Swapping side chains in an antibody Fv against a Rieske domain

The target was a Rieske domain-containing protein, possibly represented by just one of its domains, and the binder was an antibody Fv. All structures and rankings here came from computational prediction, and none from laboratory measurement.

Target sequence: MEIKKKKDMLEKGKLVVISEKPKVIVYFDGEKYFAFNGICSHAKWPLELGTVDDCTLTCVGHGWGYNITNGECKTNPGRGLKSYMVSDDGENIIIREKDV

Starting design: VH: DVQLQESGPSLVKPSQTLSLTCSVTGDSVDSQAWSWIRKFPGNRLEYMGYVDIEGDTYYNPSLKSRISITRDTSKNQYYLDLNSVTTEDTATYYCANDMDDYWGQGTLVTVSA VL: DIVLTQSPATLSVTPGNSVSLSCRASQSVKRNFHWYQQKSHESPRLLIKAASYLVSGIPSRFSGSGSGTDFTLSINSVETEDFGMYFCQQAQPEHLTFGGGTKLEIK

Structure prediction before any mutation:
């Protein structure tokens, strides 16, 4: 599965929903784009409502924290988020499933 | 639509275990997180705990030694057990999905000798 | 534990006027913060999630603001159906807590 999105829709410091089925959100830190599942892994809260501090995405539902660089759950190791590969063609980002 | 219904005793004696059932219709009990919340006389709410999608449980630290939340996917129910109750456990108990604002109607449980 | 202090405990208002309800946390909860309404003989319902996001189906006269420790629920032009209890809630991994509530009643 491949998702293509124009970079001008991806503001620095914001969590942006780029697909609903599957739900995928993107975070741009000013240098890199990170893409991951947009649903909290334990209680289905929408992660785009969360906050990102120091590479940690905090879900607003129960305060679970996720490392945006690799999807790992800091709060409950082993309960991380599915993350995606992101490539940049200059005008767009291209989001793909990671190789298994 | 998701619907939640509490059931169980309305009167429990001190030192006994309070056991409540939440019956879920319109969704599978293992598809969301489900919580227990209680409202004391005087309108104070207390979040008791929840069971997540994977079946892991998370409890209010003040109740941790006395509380158990479990679920049964074949019956589509989840449960509250609160051990060693006192009159201070008298409250209206709600089951709820805390994400989508689905709540049961609540059940009053009185702890009295 | 994180303590949420709601003020005032009771707020009397004439319908048509606007009000603000306050909730203060004992330490920062960032935006892990929600508002609930409970009318007489009803179960609670979620009004505002993540401090400022209005839940679908809730009238636009409700709004939320704040982050960190100080949060406000505002109701523009209170209607008679708005009377009841209002609770704030914070959500941290180790413990979710509610405030003591504000009763909104007719003046």
């Amino acid at each position: 599965m491949e998702i293509k999105k124009k970079k001008d829709m991806l503001e620095k410091g914001k969590l942006v929903v780029i697909s609903e089925k599957p739900k995928v959100i993107v975070y741009f830190d000013g240098e890199k784009y990170f893409a991951f599942n947009g649903i909290c892994s334990h209680a289905k809260w929408p992660l785009e409502l969360g906050t990102v501090d120091d590479c940690t995405l905090t879900c607003v539902g129960h305060g679970w924290g996720y490392n945006i660089t690799n999807g790992e759950c800091k709060t409950n190791p082993g309960r991380g988020l599915k993350s995606y590969m992101v490539s940049d063609d200059g005008e767009n980002i291209i989001i793909r499933e990671k190789d298994v | 639509d998701v619907q939640l219904q509490e059931s169980g005793p309305s009167l429990v004696k001190p030192s006994q275990t309070l056991s409540l059932t939440c019956s879920v219709t319109g969704d599978s009990v293992d598809s969301q997180a489900w919580s227990w919340i209680r409202k004391f006389p005087g309108n104070r709410l207390e979040y008791m705990g929840y069971v997540d999608i994977e079946g892991d449980t998370y409890y209010n630290p003040s109740l941790k030694s006395r509380i158990s939340i479990t679920r049964d996917t074949s019956k589509n129910q989840y449960y509250l057990d609160l051990n060693s109750v006192t009159t201070e456990d008298t409250a209206t108990y709600y089951c709820a999905n805390d994400m989508d604002d689905y709540w049961g109607q609540g059940t009053l449980v009185t702890v009295s000798a | 534990d994180i303590v949420l202090t709601q003020s005032p405990a009771t707020l009397s208002v004439t319908p048509g006027n606007s009000v603000s309800l306050s909730c203060r946390a004992s330490q920062s909860v960032k935006r892990n913060f929600h508002w609930y309404q409970q009318k007489s003989h009803e179960s609670p319902r979620l009004l505002i999630k993540a401090a400022s996001y209005l839940v679908s189906g809730i009238p636009s006269r409700f709004s939320g603001s704040g982050s960190g420790t100080d949060f406000t629920l505002s109701i523009n032009s209170v209607e008679t159906e708005d009377f009841g209890m209002y609770f704030c809630q914070q959500a941290q991994p180790e413990h979710l807590t509610f405030g003591g509530g504000t009763k909104l009643e007719i003046k």

The site lay mainly on two target loops, Ser41 to Pro46 and Val60 to His62. Around them were helical Leu49, the strand residues Thr51, Asp53, Thr58, Cys59, Gly63 and Trp64, and the loop residues Asn76 and Arg79. Numbering is sequential along each chain. Antibody residues are labelled heavy or light, and unlabelled residues are the target's. The starting design was the first running best.

1. The first mutant had tyrosine in place of heavy Ile53, glutamate in place of heavy Asp56 and methionine in place of heavy Asp98, and it ranked worse. Heavy Tyr53 reached Ser41 but lacked the old backbone bond with His42, while heavy Glu56 kept the Arg79 salt bridge and bonded to Asn76. In CDR-H3, methionine could not reproduce the aspartate's hydrogen bond to His62, a possible cost.

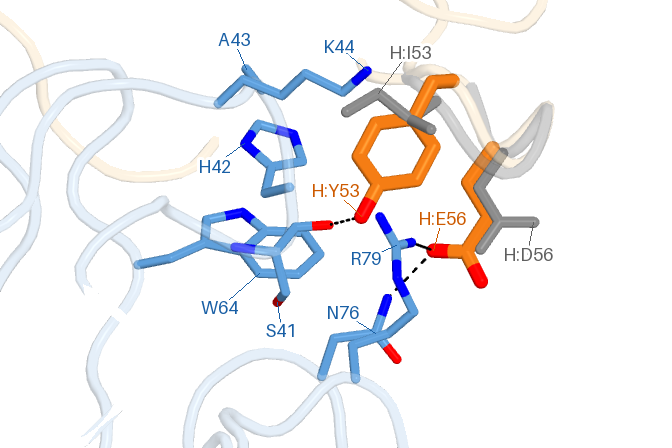
Tyrosine in place of heavy Ile53 and glutamate in place of heavy Asp56 near Ser41, His42, Asn76 and Arg79, with old side chains gray, new ones orange and target residues blue. These views use one predicted model apiece and draw its polar contacts as dashes; some don't hold up in repeat predictions, and the text doesn't count them.

2. Serine in place of each of heavy Asp52, heavy Ile53 and light Asn32 ranked far worse. The original residues had paired with Arg79, rested against His42 and bonded to the Cys59 backbone, respectively. The mutant could not be placed reliably on the target, perhaps because both chains lost support at once.

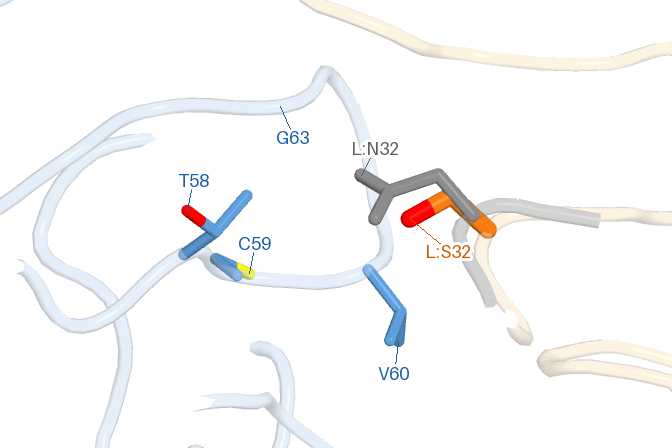
Serine in place of light Asn32, beside Cys59 and Val60.

3. With asparagine in place of heavy Asp98 and phenylalanine in place of light Lys49, the mutant was inferior by the score. The framework phenylalanine lay against Trp45 and Leu49, as lysine had. The neutral asparagine bonded to Ala43 and Trp45 instead of His62, hinting that a carboxylate suited this spot better.

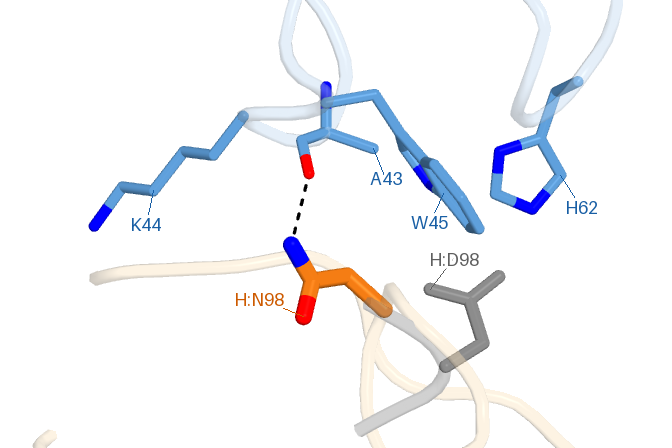
Asparagine in place of heavy Asp98, among Ala43, Trp45 and His62.

4. Aspartate in place of heavy Glu54, with serine in place of both heavy Asp56 and light Ala50, ranked far worse. The heavy residues had faced Arg79, and the alanine had met hydrophobic Val60, an unpromising partner for a hydroxyl. No dependable binding arrangement emerged, leaving the cause open.

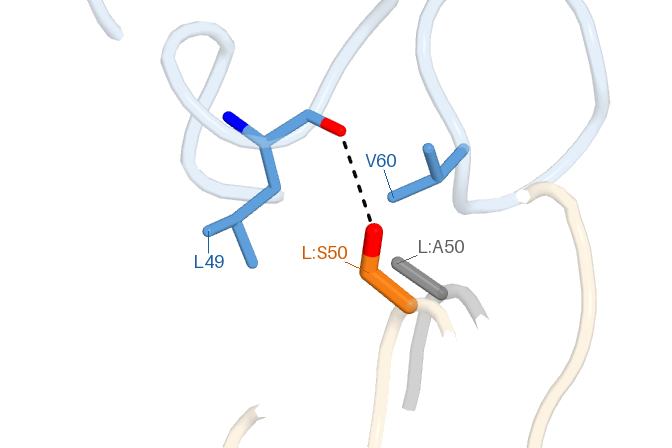
Serine in place of light Ala50, near Leu49 and Val60.

5. This mutant carried isoleucine in place of heavy Met99, asparagine in place of light Arg31 and phenylalanine in place of light Ala91. It ranked worse. Isoleucine kept Trp45 but lost Lys44, and asparagine kept a bond to the Leu49 backbone but lost Thr51. The phenylalanine pressed against Gly61 and His62, and may have displaced the bond between heavy Asp98 and His62, which disappeared.

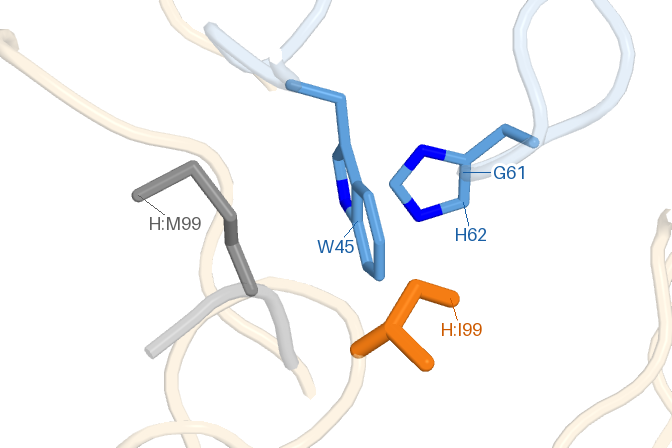
Isoleucine in place of heavy Met99 near Trp45, Gly61 and His62, with the old binder overlaid on the new pose.

6. Glycine in place of heavy Ser31, proline in place of heavy Met99 and tyrosine in place of light Gln92 ranked better, and all were carried forward. Glycine preserved a backbone bond to Lys44. Proline took over methionine's contacts with Lys44 and Trp45, possibly stiffening CDR-H3 as well. The tyrosine settled on Thr58, whereas glutamine had only grazed His62. Light Lys30 also gained a hydrogen bond to Thr58, and light Ala91 a backbone bond with Gly63, so the benefit may have been shared.

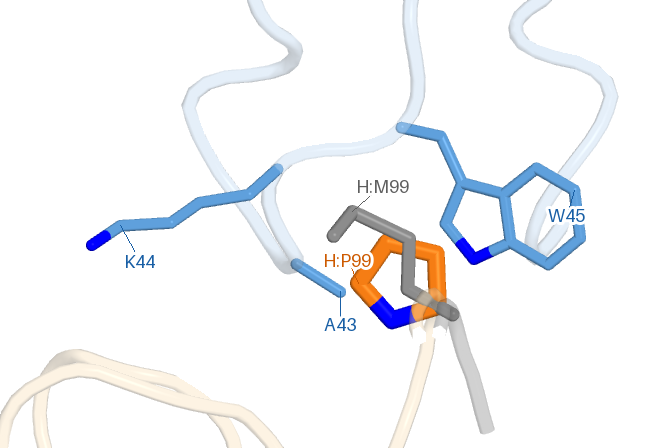
Proline in place of heavy Met99, beside Lys44 and Trp45.

7. The next mutant, with phenylalanine in place of heavy Ile53, serine in place of heavy Tyr58 and threonine in place of light Tyr53, was superior by the score and became the running best. Yet each position touched less. Phenylalanine only brushed Ser41, His42 and Arg79, serine gave up His42 and Trp64, and threonine scarcely reached Leu49. Heavy Gly31 now bonded backbone to backbone with Lys44, but the contacts did not clearly explain the gain.

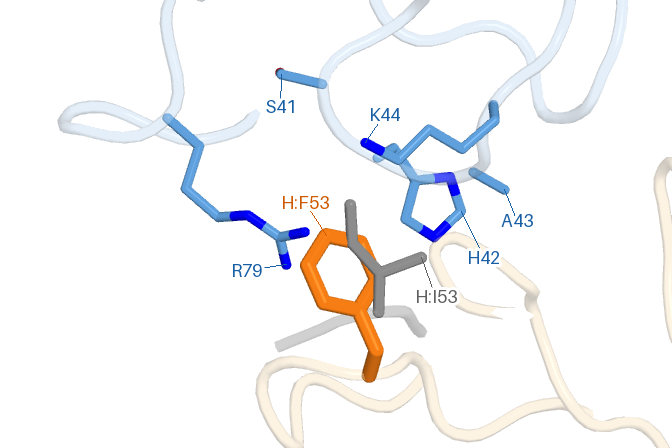
Phenylalanine in place of heavy Ile53, near Ser41, His42 and Arg79.

8. Leucine in place of heavy Gly31, histidine in place of heavy Asp98 and glycine in place of light Ala91 proved far inferior by the score. Aspartate had been hydrogen-bonding to both Trp45 and His62, whereas histidine merely leaned on Trp45, a plausible source of the drop. Leucine altered the backbone bond to Lys44, while light Gly91 retained the one with Gly63.

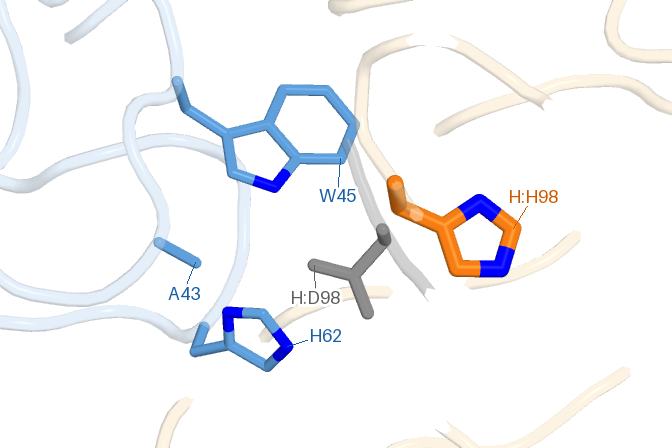
Histidine in place of heavy Asp98, near Trp45 and His62.

9. Lysine in place of heavy Tyr50, methionine in place of light Asn32 and phenylalanine in place of light Lys49 ranked far worse. Lysine still bonded to His42 but lost the tyrosine's contacts with His62 and Trp64. Methionine touched Val60 and Gly63 but had no amide to offer the Cys59 backbone. These losses apparently outweighed the phenylalanine's added contact with Pro46.

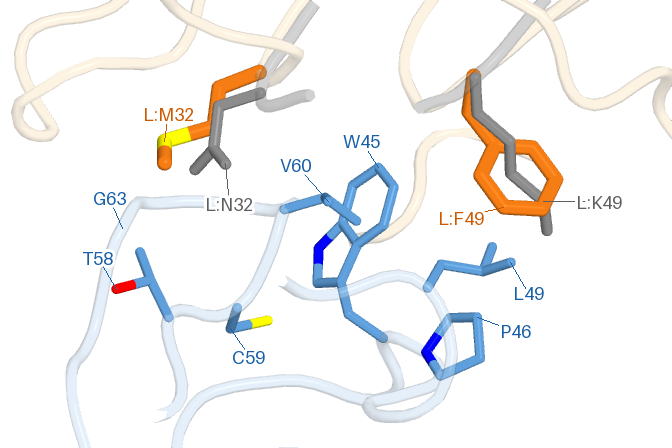
Methionine in place of light Asn32 and phenylalanine in place of light Lys49, with Trp45, Pro46, Leu49, Cys59 and Val60.

10. A mutant with tyrosine in place of heavy Gly31 and asparagine in place of heavy Asp98 ranked worse. Both swaps left surface contact where there had been hydrogen bonds. Tyrosine lay against Lys44 without the backbone pairing, and asparagine stayed against Trp45 without bonding to it or to His62. Either loss could have mattered.

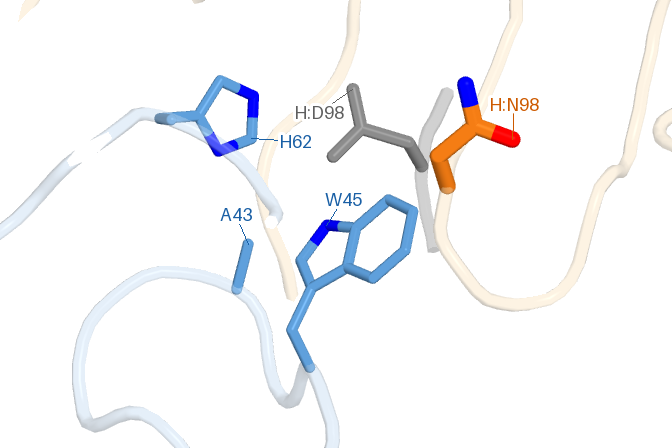
Asparagine in place of heavy Asp98, near Trp45 and His62.

11. Tyrosine in place of heavy Asp30 and valine in place of light Ala50 left the design far inferior by the score. The heavy position hardly met Lys44 before or after. Valine touched Leu49 and Val60 as alanine had, but light His34 lost its packing against Val60. Crowding by the branched side chain was one possibility, although so small a contact change did not fully explain the fall.

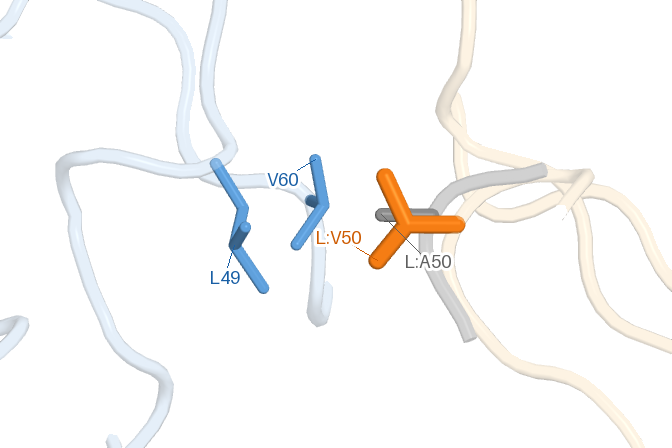
Valine in place of light Ala50, beside Leu49 and Val60.

12. With arginine in place of heavy Gly31, glutamate in place of light Lys30 and tyrosine in place of light Asn32, the mutant ranked far worse. Its position on the target was uncertain, so any explanation was speculative. Glutamate put a negative charge where lysine had paired with Asp53, arginine brought a positive one near Lys44, and tyrosine removed the amide that had bonded to Cys59.

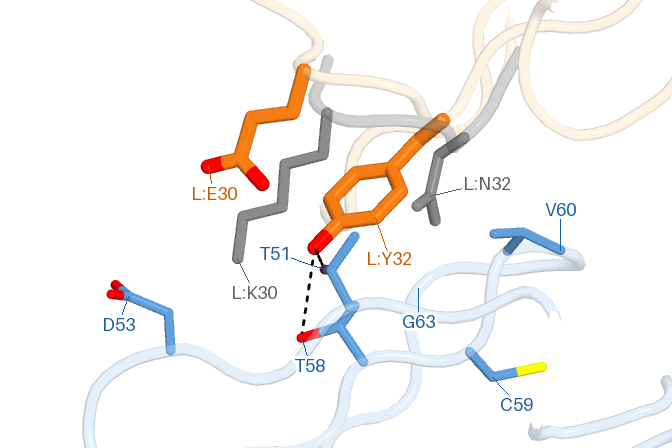
Tyrosine in place of light Asn32 and glutamate in place of light Lys30, with Asp53, Thr58, Cys59 and Val60.

13. Serine in place of both heavy Gly31 and heavy Glu54, plus leucine in place of light Ala50, ranked far worse. The old residues had met Lys44, Arg79 and the Leu49 and Val60 patch, respectively, but the mutant yielded no trustworthy complex. Serine, valine and leucine at light position 50 had now all accompanied steep drops, suggesting little room beyond a methyl group.

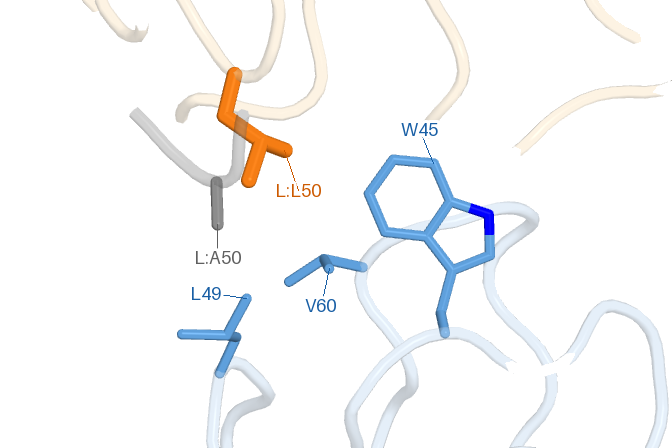
Leucine in place of light Ala50, near Trp45, Leu49 and Val60.

14. This mutant combined tyrosine in place of heavy Gly31, serine in place of heavy Asp56 and tyrosine in place of light Leu96, and was far inferior by the score. Heavy Tyr31 again lacked the backbone pairing with Lys44. Serine reduced the Arg79 salt bridge to a hydrogen bond, although heavy Glu54 formed a bridge instead. Light Tyr96 kept His62 and added a bond to its backbone. With gains beside losses, the contacts left the size of the drop unexplained.

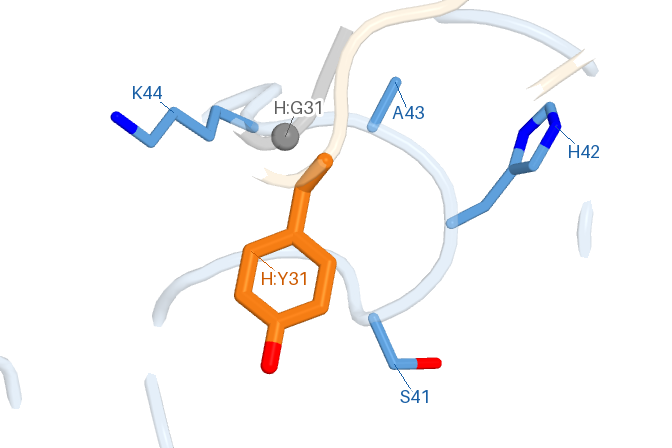
Tyrosine in place of heavy Gly31, beside Ser41, His42, Ala43 and Lys44.

15. Glutamate in place of heavy Asp98, glutamate in place of light Arg31 and tyrosine in place of light Ala91 ranked far worse. The longer heavy-chain acid retained the His62 bond but lost Trp45, so charge alone seemed insufficient. Light position 31 remained peripheral. The tyrosine pressed on Gly61 and His62, while the Gly63 backbone bond and the contact of light Leu96 with His62 vanished, consistent with crowding.

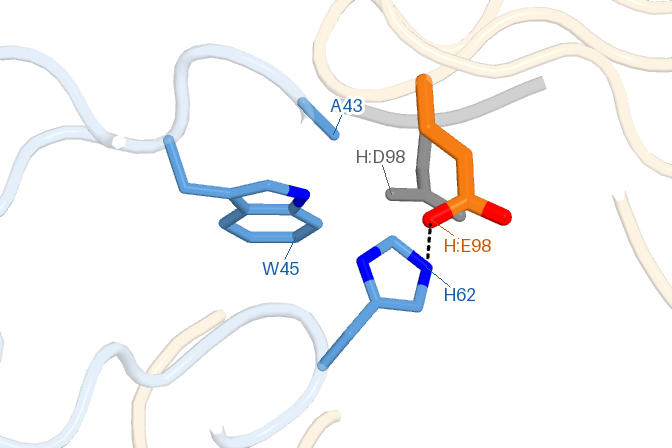
Glutamate in place of heavy Asp98, near Trp45 and His62.

16. Given isoleucine in place of both heavy Tyr50 and light Thr53, and histidine in place of light Ala91, the design ranked worse. Heavy Ile50 still touched His42 and His62 but, lacking a hydroxyl, made no hydrogen bonds to His42 or Trp64. Light His91 traded the Gly63 backbone bond for a bond to His62. Closer contact between light Ile53 and Leu49 apparently did not compensate.

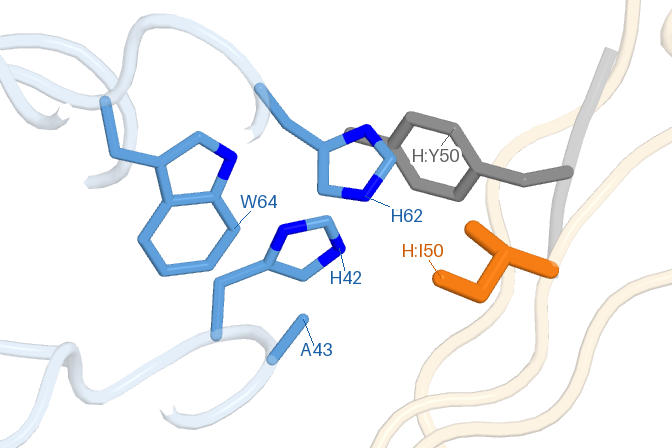
Isoleucine in place of heavy Tyr50, among His42, His62 and Trp64.

17. Tyrosine in place of heavy Asp52 and glutamine in place of heavy Asp56 ranked better, giving a new running best. Both positions lost their salt bridges to Arg79. Tyrosine rested on His42 without the aspartate's hydrogen bond, and glutamine made no lasting contact. Neighbouring heavy Phe53 now lay against Trp64 and Arg79, suggesting that aromatic packing could stand in for charge pairing here. The backbone pairing of heavy Gly31 with Lys44 also lapsed, so it was evidently dispensable.

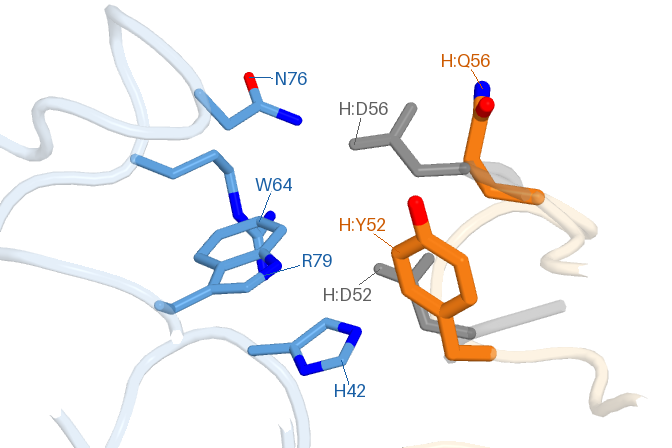
Tyrosine in place of heavy Asp52 and glutamine in place of heavy Asp56, with His42, Trp64 and Arg79.

18. Glutamine in place of heavy Tyr50, leucine in place of heavy Tyr52 and tyrosine in place of light Lys30 were together far inferior by the score. Glutamine kept the His42 hydrogen bond but lost the packing on both histidines. Leucine still touched His42, yet heavy Phe53 came away from Trp64 and Arg79. Light Tyr30 forfeited the Asp53 salt bridge and the Thr58 bond, so both ends of the interface probably suffered.

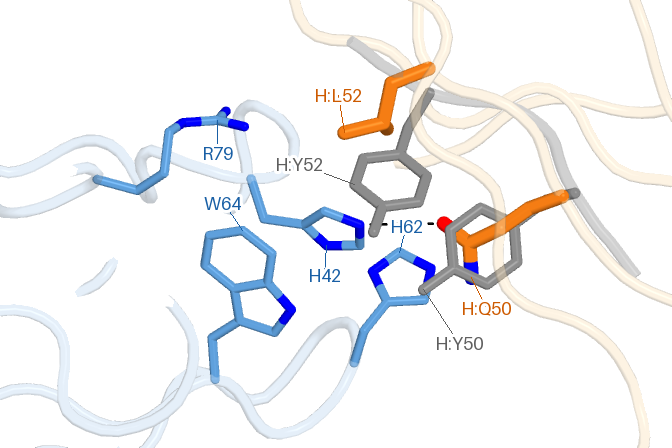
Glutamine in place of heavy Tyr50 and leucine in place of heavy Tyr52, with His42, His62, Trp64 and Arg79.

The best design overall was mutant 17, which ranked far better than the start and had a confidently predicted interface. It carried heavy Gly31, heavy Tyr52, heavy Phe53, heavy Gln56, heavy Ser58, heavy Pro99, light Thr53 and light Tyr92.

Final design: VH: DVQLQESGPSLVKPSQTLSLTCSVTGDSVDGQAWSWIRKFPGNRLEYMGYVYFEGQTSYNPSLKSRISITRDTSKNQYYLDLNSVTTEDTATYYCANDPDDYWGQGTLVTVSA VL: DIVLTQSPATLSVTPGNSVSLSCRASQSVKRNFHWYQQKSHESPRLLIKAASTLVSGIPSRFSGSGSGTDFTLSINSVETEDFGMYFCQQAYPEHLTFGGGTKLEIK

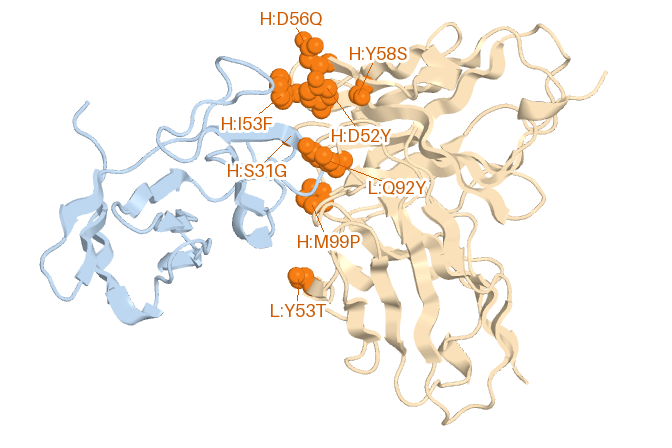
The whole final complex, with the target pale blue, the binder pale orange and side chains that differ from the start as orange spheres.

No swap was tested alone, so the preferences remained inferences. On the heavy chain, the predictions favored aromatic rings around His42, His62, Trp64 and Arg79: tyrosine at 50 for both packing and hydrogen bonding, tyrosine at 52 and phenylalanine at 53. With those present, salt bridges to Arg79 were unnecessary. They also favored a short acid at heavy 98, bonding to Trp45 and His62, and proline at heavy 99 against Lys44 and Trp45.

On the light chain, they favored lysine at 30 for Asp53 and Thr58, asparagine at 32 for the Cys59 backbone, and tyrosine at 92 on Thr58. Light His34, light Lys49 and light Leu96 supplied further contact with Val60, Trp45 and His62. The predictions argued against replacing the small alanines at light 50 and light 91, adding bulk at heavy 31, neutralizing or lengthening heavy Asp98, and giving up the ring of heavy Tyr50 or the positive charge of light Lys30.